Interviewer: Which residue stands out at this site on ArsD, the arsenical resistance operon repressor from Enterococcus?

Designer: A helical phenylalanine, touched by several side chains of the starting nanobody. Every structure and binding outcome here is a computer prediction, not a measurement.

Interviewer: Both chains are numbered sequentially, without antibody numbering.

The target is: MIKLECFILSENFSSNIDFEIFESINNNVFKENYFLIKGESLETHIIFLDEDKKSLVNNRKVQKYYDENDVSVFPLVLLNDEIISRGRFLSSGELADILDIGLSTQQNPELENE

The starting nanobody is: QVQLVESGGGLVQAGGSLRLSCAASGSTANIYNEGWYRQAPGKQRELVATIIYGKLLMYADSVKGRFTISRDNAKNTVYLQMNSLKPEDTAVYYCRHKKRVGGTDIAYWGQGTQVTVSS

Predicted starting complex, target first:
């Protein structure tokens, strides 16, 4: 089991290529193919804390940052309940390494100019 | 309807290379998943490489580092570059594409191409 969670505050959210890649894996089609080829279950969540506070019950570290209004630590990325990134999304390379997947070299160049 | 035609199979010595092609024709809009499967005699068909949403690539552990999947959008063709081939790679290789229509997945299969790796 691999669990990846991204906790976001909408007020400082800015989508970029790294987030778009994470969004692509947050999909049942990807997870089904991941299980078929890797033999492992993948659970992913994208949580906007100002909209969905139920996820805070499951992680006291994230709740503590949120209650302290420490916006600079968001987005927070957790791998199996361990914080692995603060203040940024995982890079596409980090995500690919964690999941043991490749990324296409034919990505849209306009997204690089954010 | 989508039609898939594989080519590029053959006989090759261990350590050699082959490049498989899967040309797609017909109503190819909304294809979101392209893949290569293989089936050796007496074994179940297995997924060996796939492209999801045109950008996410996955490989079975048995072929990772040796096989590369890619796509040429202009030719509507998906490739499997197979390097450092082993006798265990001997199988019929099939391409399979998935298309989503109205929330339903539709799978299309090619007829297959034989790859034989001699020791």
């Amino acid at each position: 089991m691999i669990k990846l969670e991204c906790f976001i505050l909408s007020e400082n959210f800015s989508s970029n290529i790294d987030f778009e890649i994470f969004e692509s894996i947050n999909n049942n089609v990807f997870k089904e193919n991941y299980f078929l080829i890797k033999g492992e279950s993948l659970e992913t969540h994208i949580i906007f804390l100002d909209e969905d506070k139920k996820s805070l019950v499951n992680n006291r570290k994230v709740q503590k940052y949120y209650d302290e209004n420490d916006v600079s630590v968001f987005p927070l990325v957790l791998l199996n309940d361990e914080i692995i990134s603060r203040g940024r999304f995982l890079s596409s390379g980090e995500l690919a390494d964690i999941l043991d997947i490749g990324l296409s070299t034919q990505q849209n160049p306009e997204l690089e100019n954010e | 309807q989508v039609q898939l035609v594989e080519s590029g199979g053959g006989l090759v010595q261990a350590g050699g290379s082959l490049r498989l092609s899967c040309a797609a024709s017909g109503s190819t809009a909304n294809i979101y998943n392209e893949g290569w499967y293989r089936q050796a005699p007496g074994k179940q068909r297995e997924l060996v490489a796939t492209i999801i949403y045109g950008k996410l690539l996955m490989y079975a552990d048995s072929v990772k580092g040796r096989f590369t999947i890619s796509r040429d959008n202009a030719k509507n063709t998906v490739y499997l570059q197979m390097n450092s081939l082993k006798p265990e790679d001997t199988a019929v290789y099939y391409c399979r594409h998935k298309k989503r229509v109205g929330g339903t997945d539709i799978a299309y299969w090619g007829q297959g191409t034989q790859v034989t790796v001699s020791s």

How do they meet?

Designer: Mostly through the nanobody's CDR2. Its I52, L56 and M58 surround that phenylalanine, target F30, while its K55 and L57 form backbone hydrogen bonds with the target strand at S104 and G102.

Interviewer: The first step is E34Q, in CDR1, where the glutamate makes no steady target contact. What happens?

Designer: The variant is a poorer predicted binder, with no reliable pose. Contacts don't explain this; the glutamate may support the nanobody's own structure.

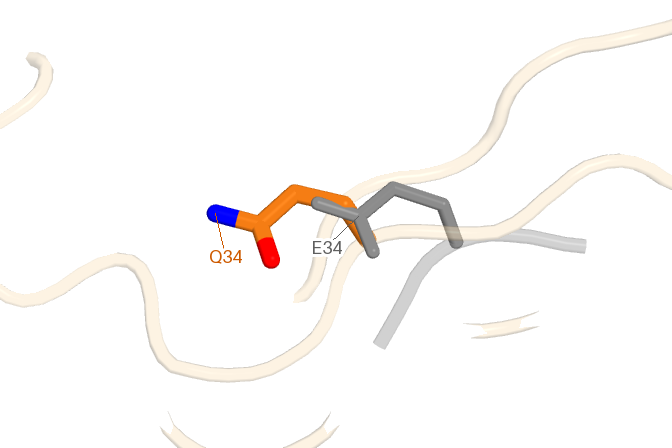
E34Q, with no target residue near enough to draw; close-ups show old side chains in gray, new ones in orange and target residues in blue. Each close-up shows one of several predicted models, with close polar atoms joined by dashes; a bond that most other predictions lack is treated as absent in the text.

Interviewer: What about L56S? The leucine rests against target S24, I25 and F30.

Designer: It is a comparable predicted binder. Serine hydrogen-bonds to S24 and still touches F30, but the pose shifts and those strand bonds are lost. Gains and losses probably cancel.

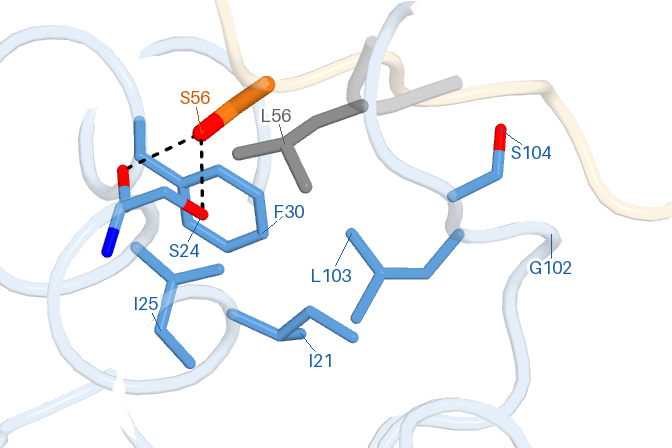
L56S with target S24, I25, F30 and neighbors.

Interviewer: And T50V, in CDR2, where threonine grazes target N33?

Designer: Predicted binding is about level. Valine finds no steady partner and the pose shifts, so this threonine seems to contribute little here.

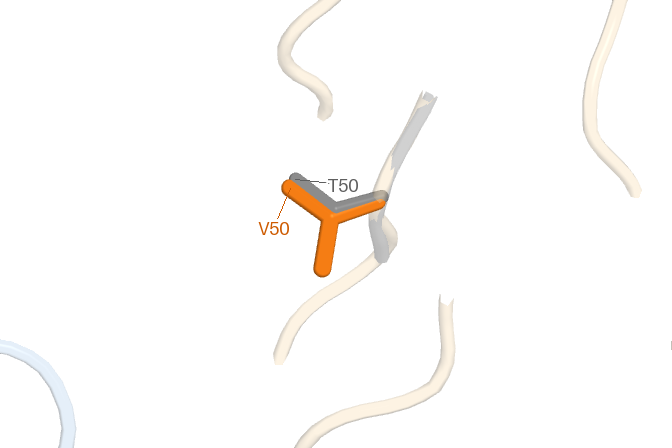
T50V, with the old binder laid onto the new pose and no target residue near enough to draw.

Interviewer: N33D changes the nanobody's own N33, in CDR1, which brushes the target's N33.

Designer: That is neither a better nor a poorer predicted binder. Aspartate hydrogen-bonds to target N33, but contacts lost as the pose shifts may offset that.

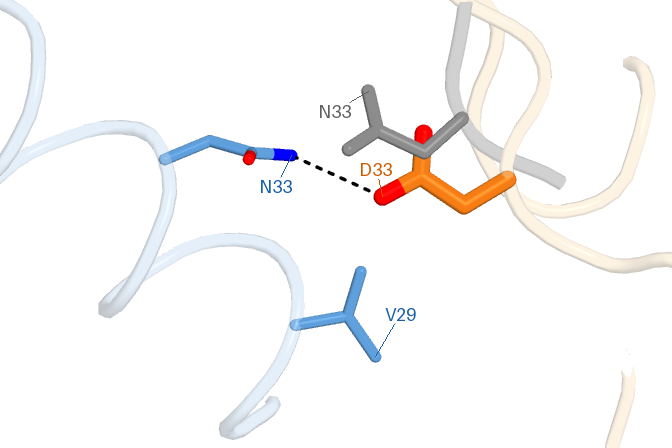
N33D with target V29 and N33.

Interviewer: How does L56K fare, replacing the leucine against target S24, I25 and F30?

Designer: It is a poorer predicted binder, and its placement is uncertain. A charge probably sits badly beside those hydrophobic side chains.

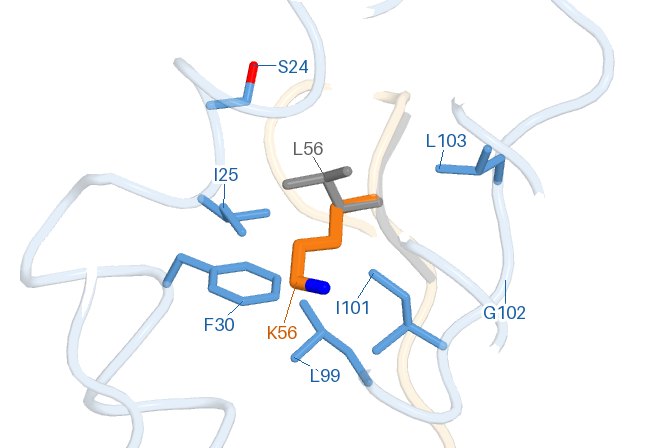
L56K laid onto the earlier pose, with target S24, I25, F30 and neighbors.

Interviewer: And L57T? That leucine lies along target G102, L103 and S104, bonding to the G102 backbone.

Designer: A poorer predicted binder results, without a dependable pose. Threonine suits strands, but may be too short to cover this one as leucine does.

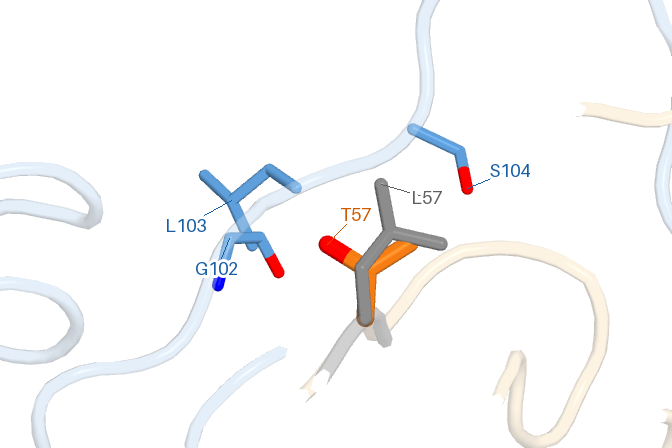
L57T with target G102, L103 and S104.

Interviewer: Next is Y32F+L56F. The CDR1 tyrosine touches target V29, and the leucine touches S24, I25 and F30.

Designer: This is a better predicted binder and becomes the best design so far. F32 keeps the V29 contact, while F56 reaches target I21, I25, F30, I101 and L103 in a shifted pose. The ring plausibly fills a hydrophobic patch between helix and strand, though neither substitution can be credited alone.

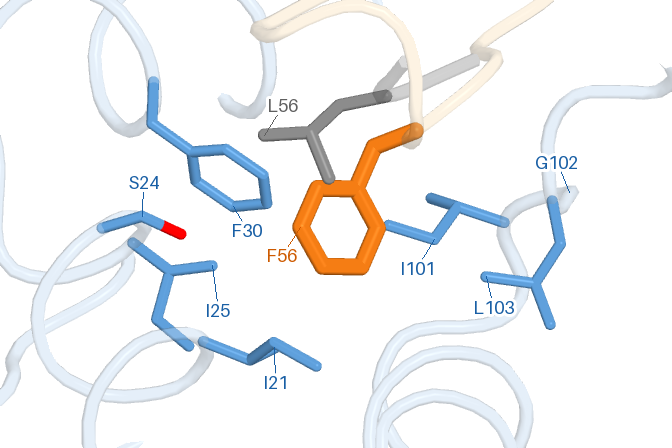
L56F with target I21, I25, F30, I101, L103 and neighbors.

Interviewer: On that design, what does M58S do? Methionine spans target F30, N33, Y34, I37 and I101.

Designer: Surprisingly, it gives a similar predicted binder. Serine touches only I101, but the nanobody docks differently, so methionine could still matter in the earlier pose. It stays.

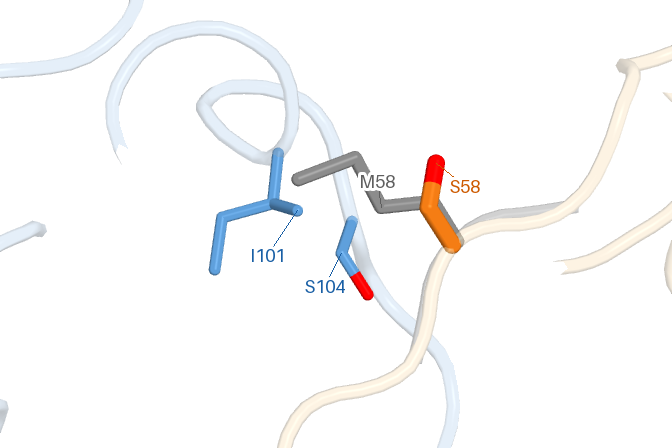
M58S, with the old binder laid onto the new pose, beside target I101 and S104.

Interviewer: And F56M, replacing the ring that contacts target I21, I25, F30, I101 and L103?

Designer: That makes a poorer predicted binder. Methionine touches S24, I25 and F30, much as leucine does, and misses the rest. A flexible chain apparently fills this space less well than the ring.

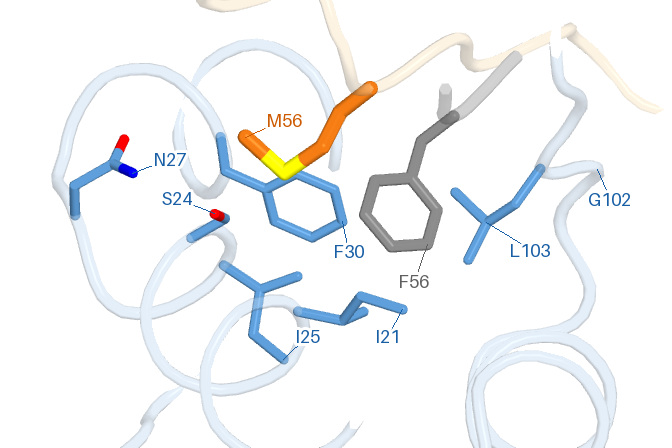
F56M with target I21, S24, I25, F30, L103 and neighbors.

Interviewer: What about F32L+Y59F? F32 sits against target V29, and Y59, in CDR2, grazes I37.

Designer: The pair is a poorer predicted binder. L32 still meets V29 and F59 only skims I37 and K38, while nanobody N33 and L47 lose contact with target V29 and L36. Either substitution could be responsible.

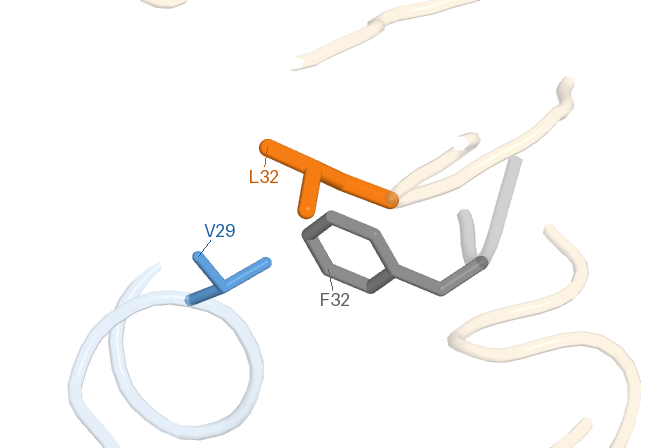
F32L with target V29.

Interviewer: Then take Y59S, at that same tyrosine beside target I37.

Designer: It is an equivalent predicted binder, so Y59 stays. The pose shifts and S59 forms a backbone hydrogen bond with target G102, suggesting that the ring isn't essential.

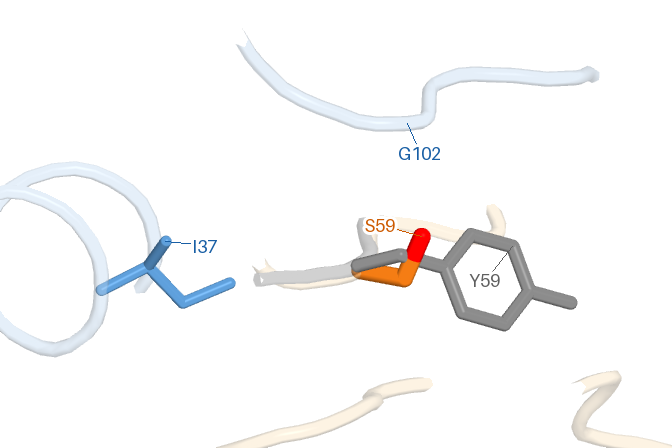
Y59S, with the old binder laid onto the new pose, beside target I37 and G102.

Interviewer: How about F56N, again replacing the ring among target I21, I25, F30, I101 and L103?

Designer: It is a better predicted binder, and now the best design so far. Asparagine hydrogen-bonds to target S24 and T105 while still touching F30. The pose shifts, and nanobody T50 gains a hydrogen bond to target N33. The amide probably helps by bridging helix and strand, whereas serine at this position bonds only to the helix.

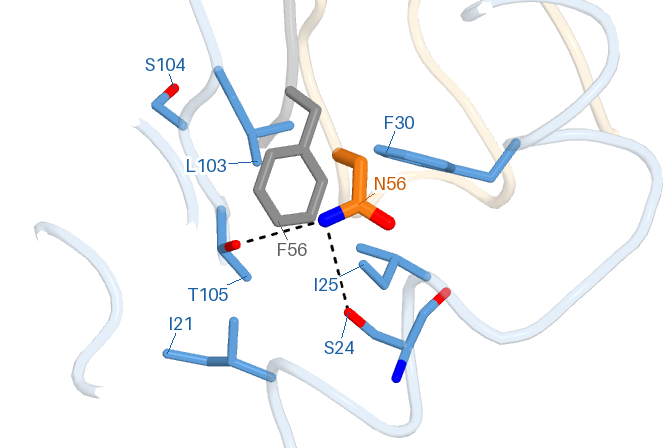
F56N with target S24, F30, T105 and neighbors.

Interviewer: From there comes E34M+N56L. E34 has no steady target partner, and N56 bonds to target S24 and T105.

Designer: This is a far poorer predicted binder, with no trustworthy pose. Leucine cannot make those side-chain bonds, and E34Q hints that the glutamate matters too, but their shares can't be separated.

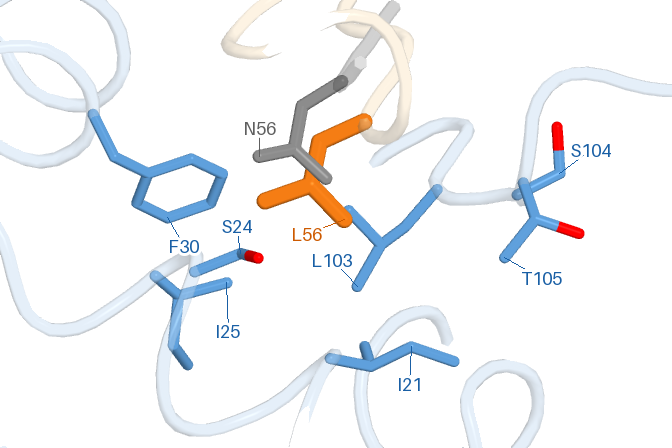
N56L with target S24, F30, T105 and neighbors.

Interviewer: And Y53F+N56L? Y53, in CDR2, lies against target N27 and V29, and N56 bridges S24 and T105.

Designer: It is a poorer predicted binder. F53 keeps those contacts and adds S24, while L56 touches S24 and F30. The pose shifts, and nanobody T50 loses its bond to target N33. The missing asparagine bridge is a likely cause, although Y53F may contribute.

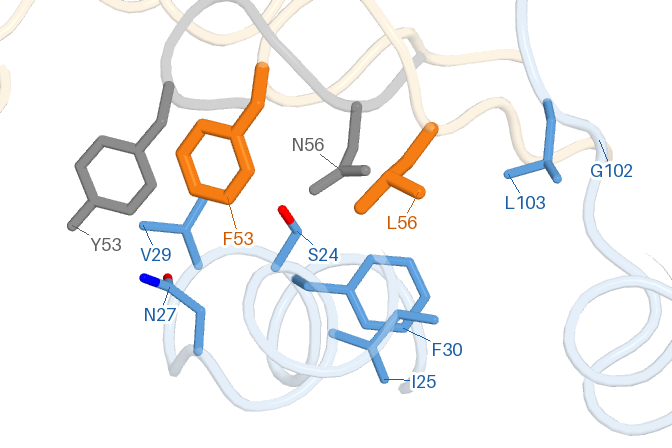
Y53F+N56L with target S24, N27, V29, F30 and neighbors.

Interviewer: What of K55S? The lysine leans on target T105 and pairs its backbone with Q106.

Designer: The result is a much poorer predicted binder. Serine keeps the backbone bond but loses the T105 contact. Lysine's long chain may brace this strand, though so small a change in contacts hardly explains the drop.

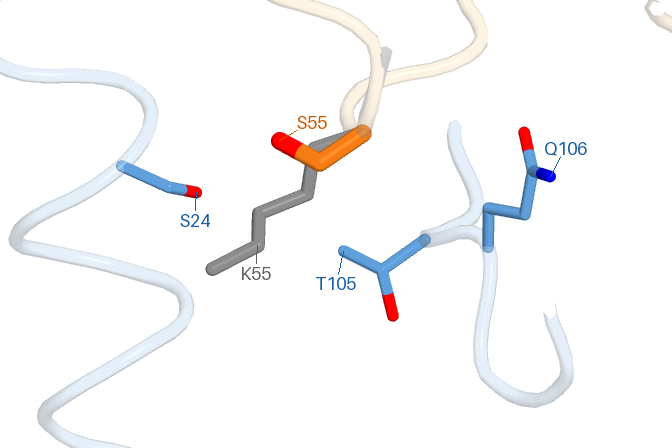
K55S with target S24, T105 and Q106.

Interviewer: And A107D, in CDR3, where alanine has no steady target contact?

Designer: It is a better predicted binder and becomes the best design so far. Aspartate has no steady partner either, and nanobody D61 loses its salt bridge to target K38. The contacts leave this gain unexplained.

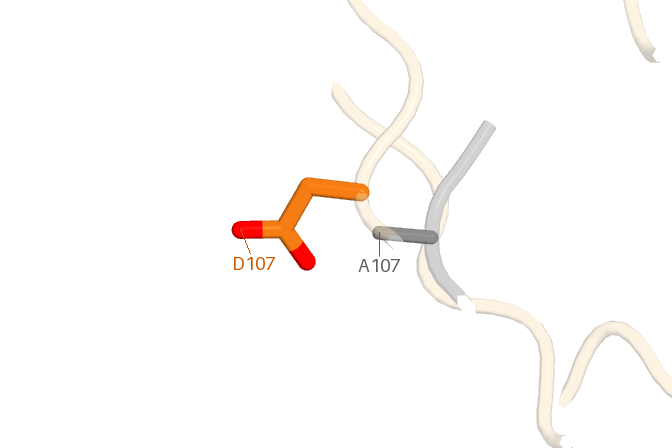
A107D, with no target residue near enough to draw.

Interviewer: Which design is best overall?

Designer: The one carrying Y32F+L56N+A107D. It is a far better predicted binder than the start, with a confidently modelled interface.

Its sequence is: QVQLVESGGGLVQAGGSLRLSCAASGSTANIFNEGWYRQAPGKQRELVATIIYGKNLMYADSVKGRFTISRDNAKNTVYLQMNSLKPEDTAVYYCRHKKRVGGTDIDYWGQGTQVTVSS

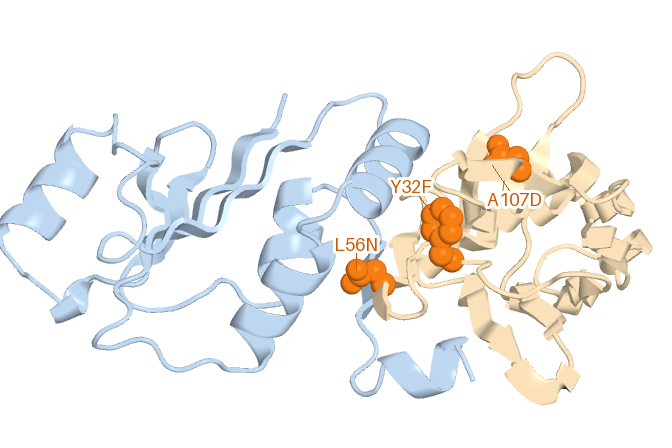
The final complex, with the target pale blue, the binder pale orange and side chains that differ from the start as orange spheres.

Interviewer: So what does this target want from a binder?

Designer: The predictions favor a CDR2 that covers the target's helical face while pairing, through the backbones of positions 55, 57 and 59, with target Q106, S104 and G102. Hydrophobic I52 and M58 cover target F30, and F32 meets V29. Position 56 does best with a neutral amide bridging target S24 and T105, with an aromatic ring as the runner-up. Long side chains, lysine and leucine, are favored at 55 and 57, as are acidic ones at 34 and 107, for reasons the contacts don't reveal. The changes to avoid are lysine or methionine at 56, shortening 55 or 57, and replacing the nanobody's E34.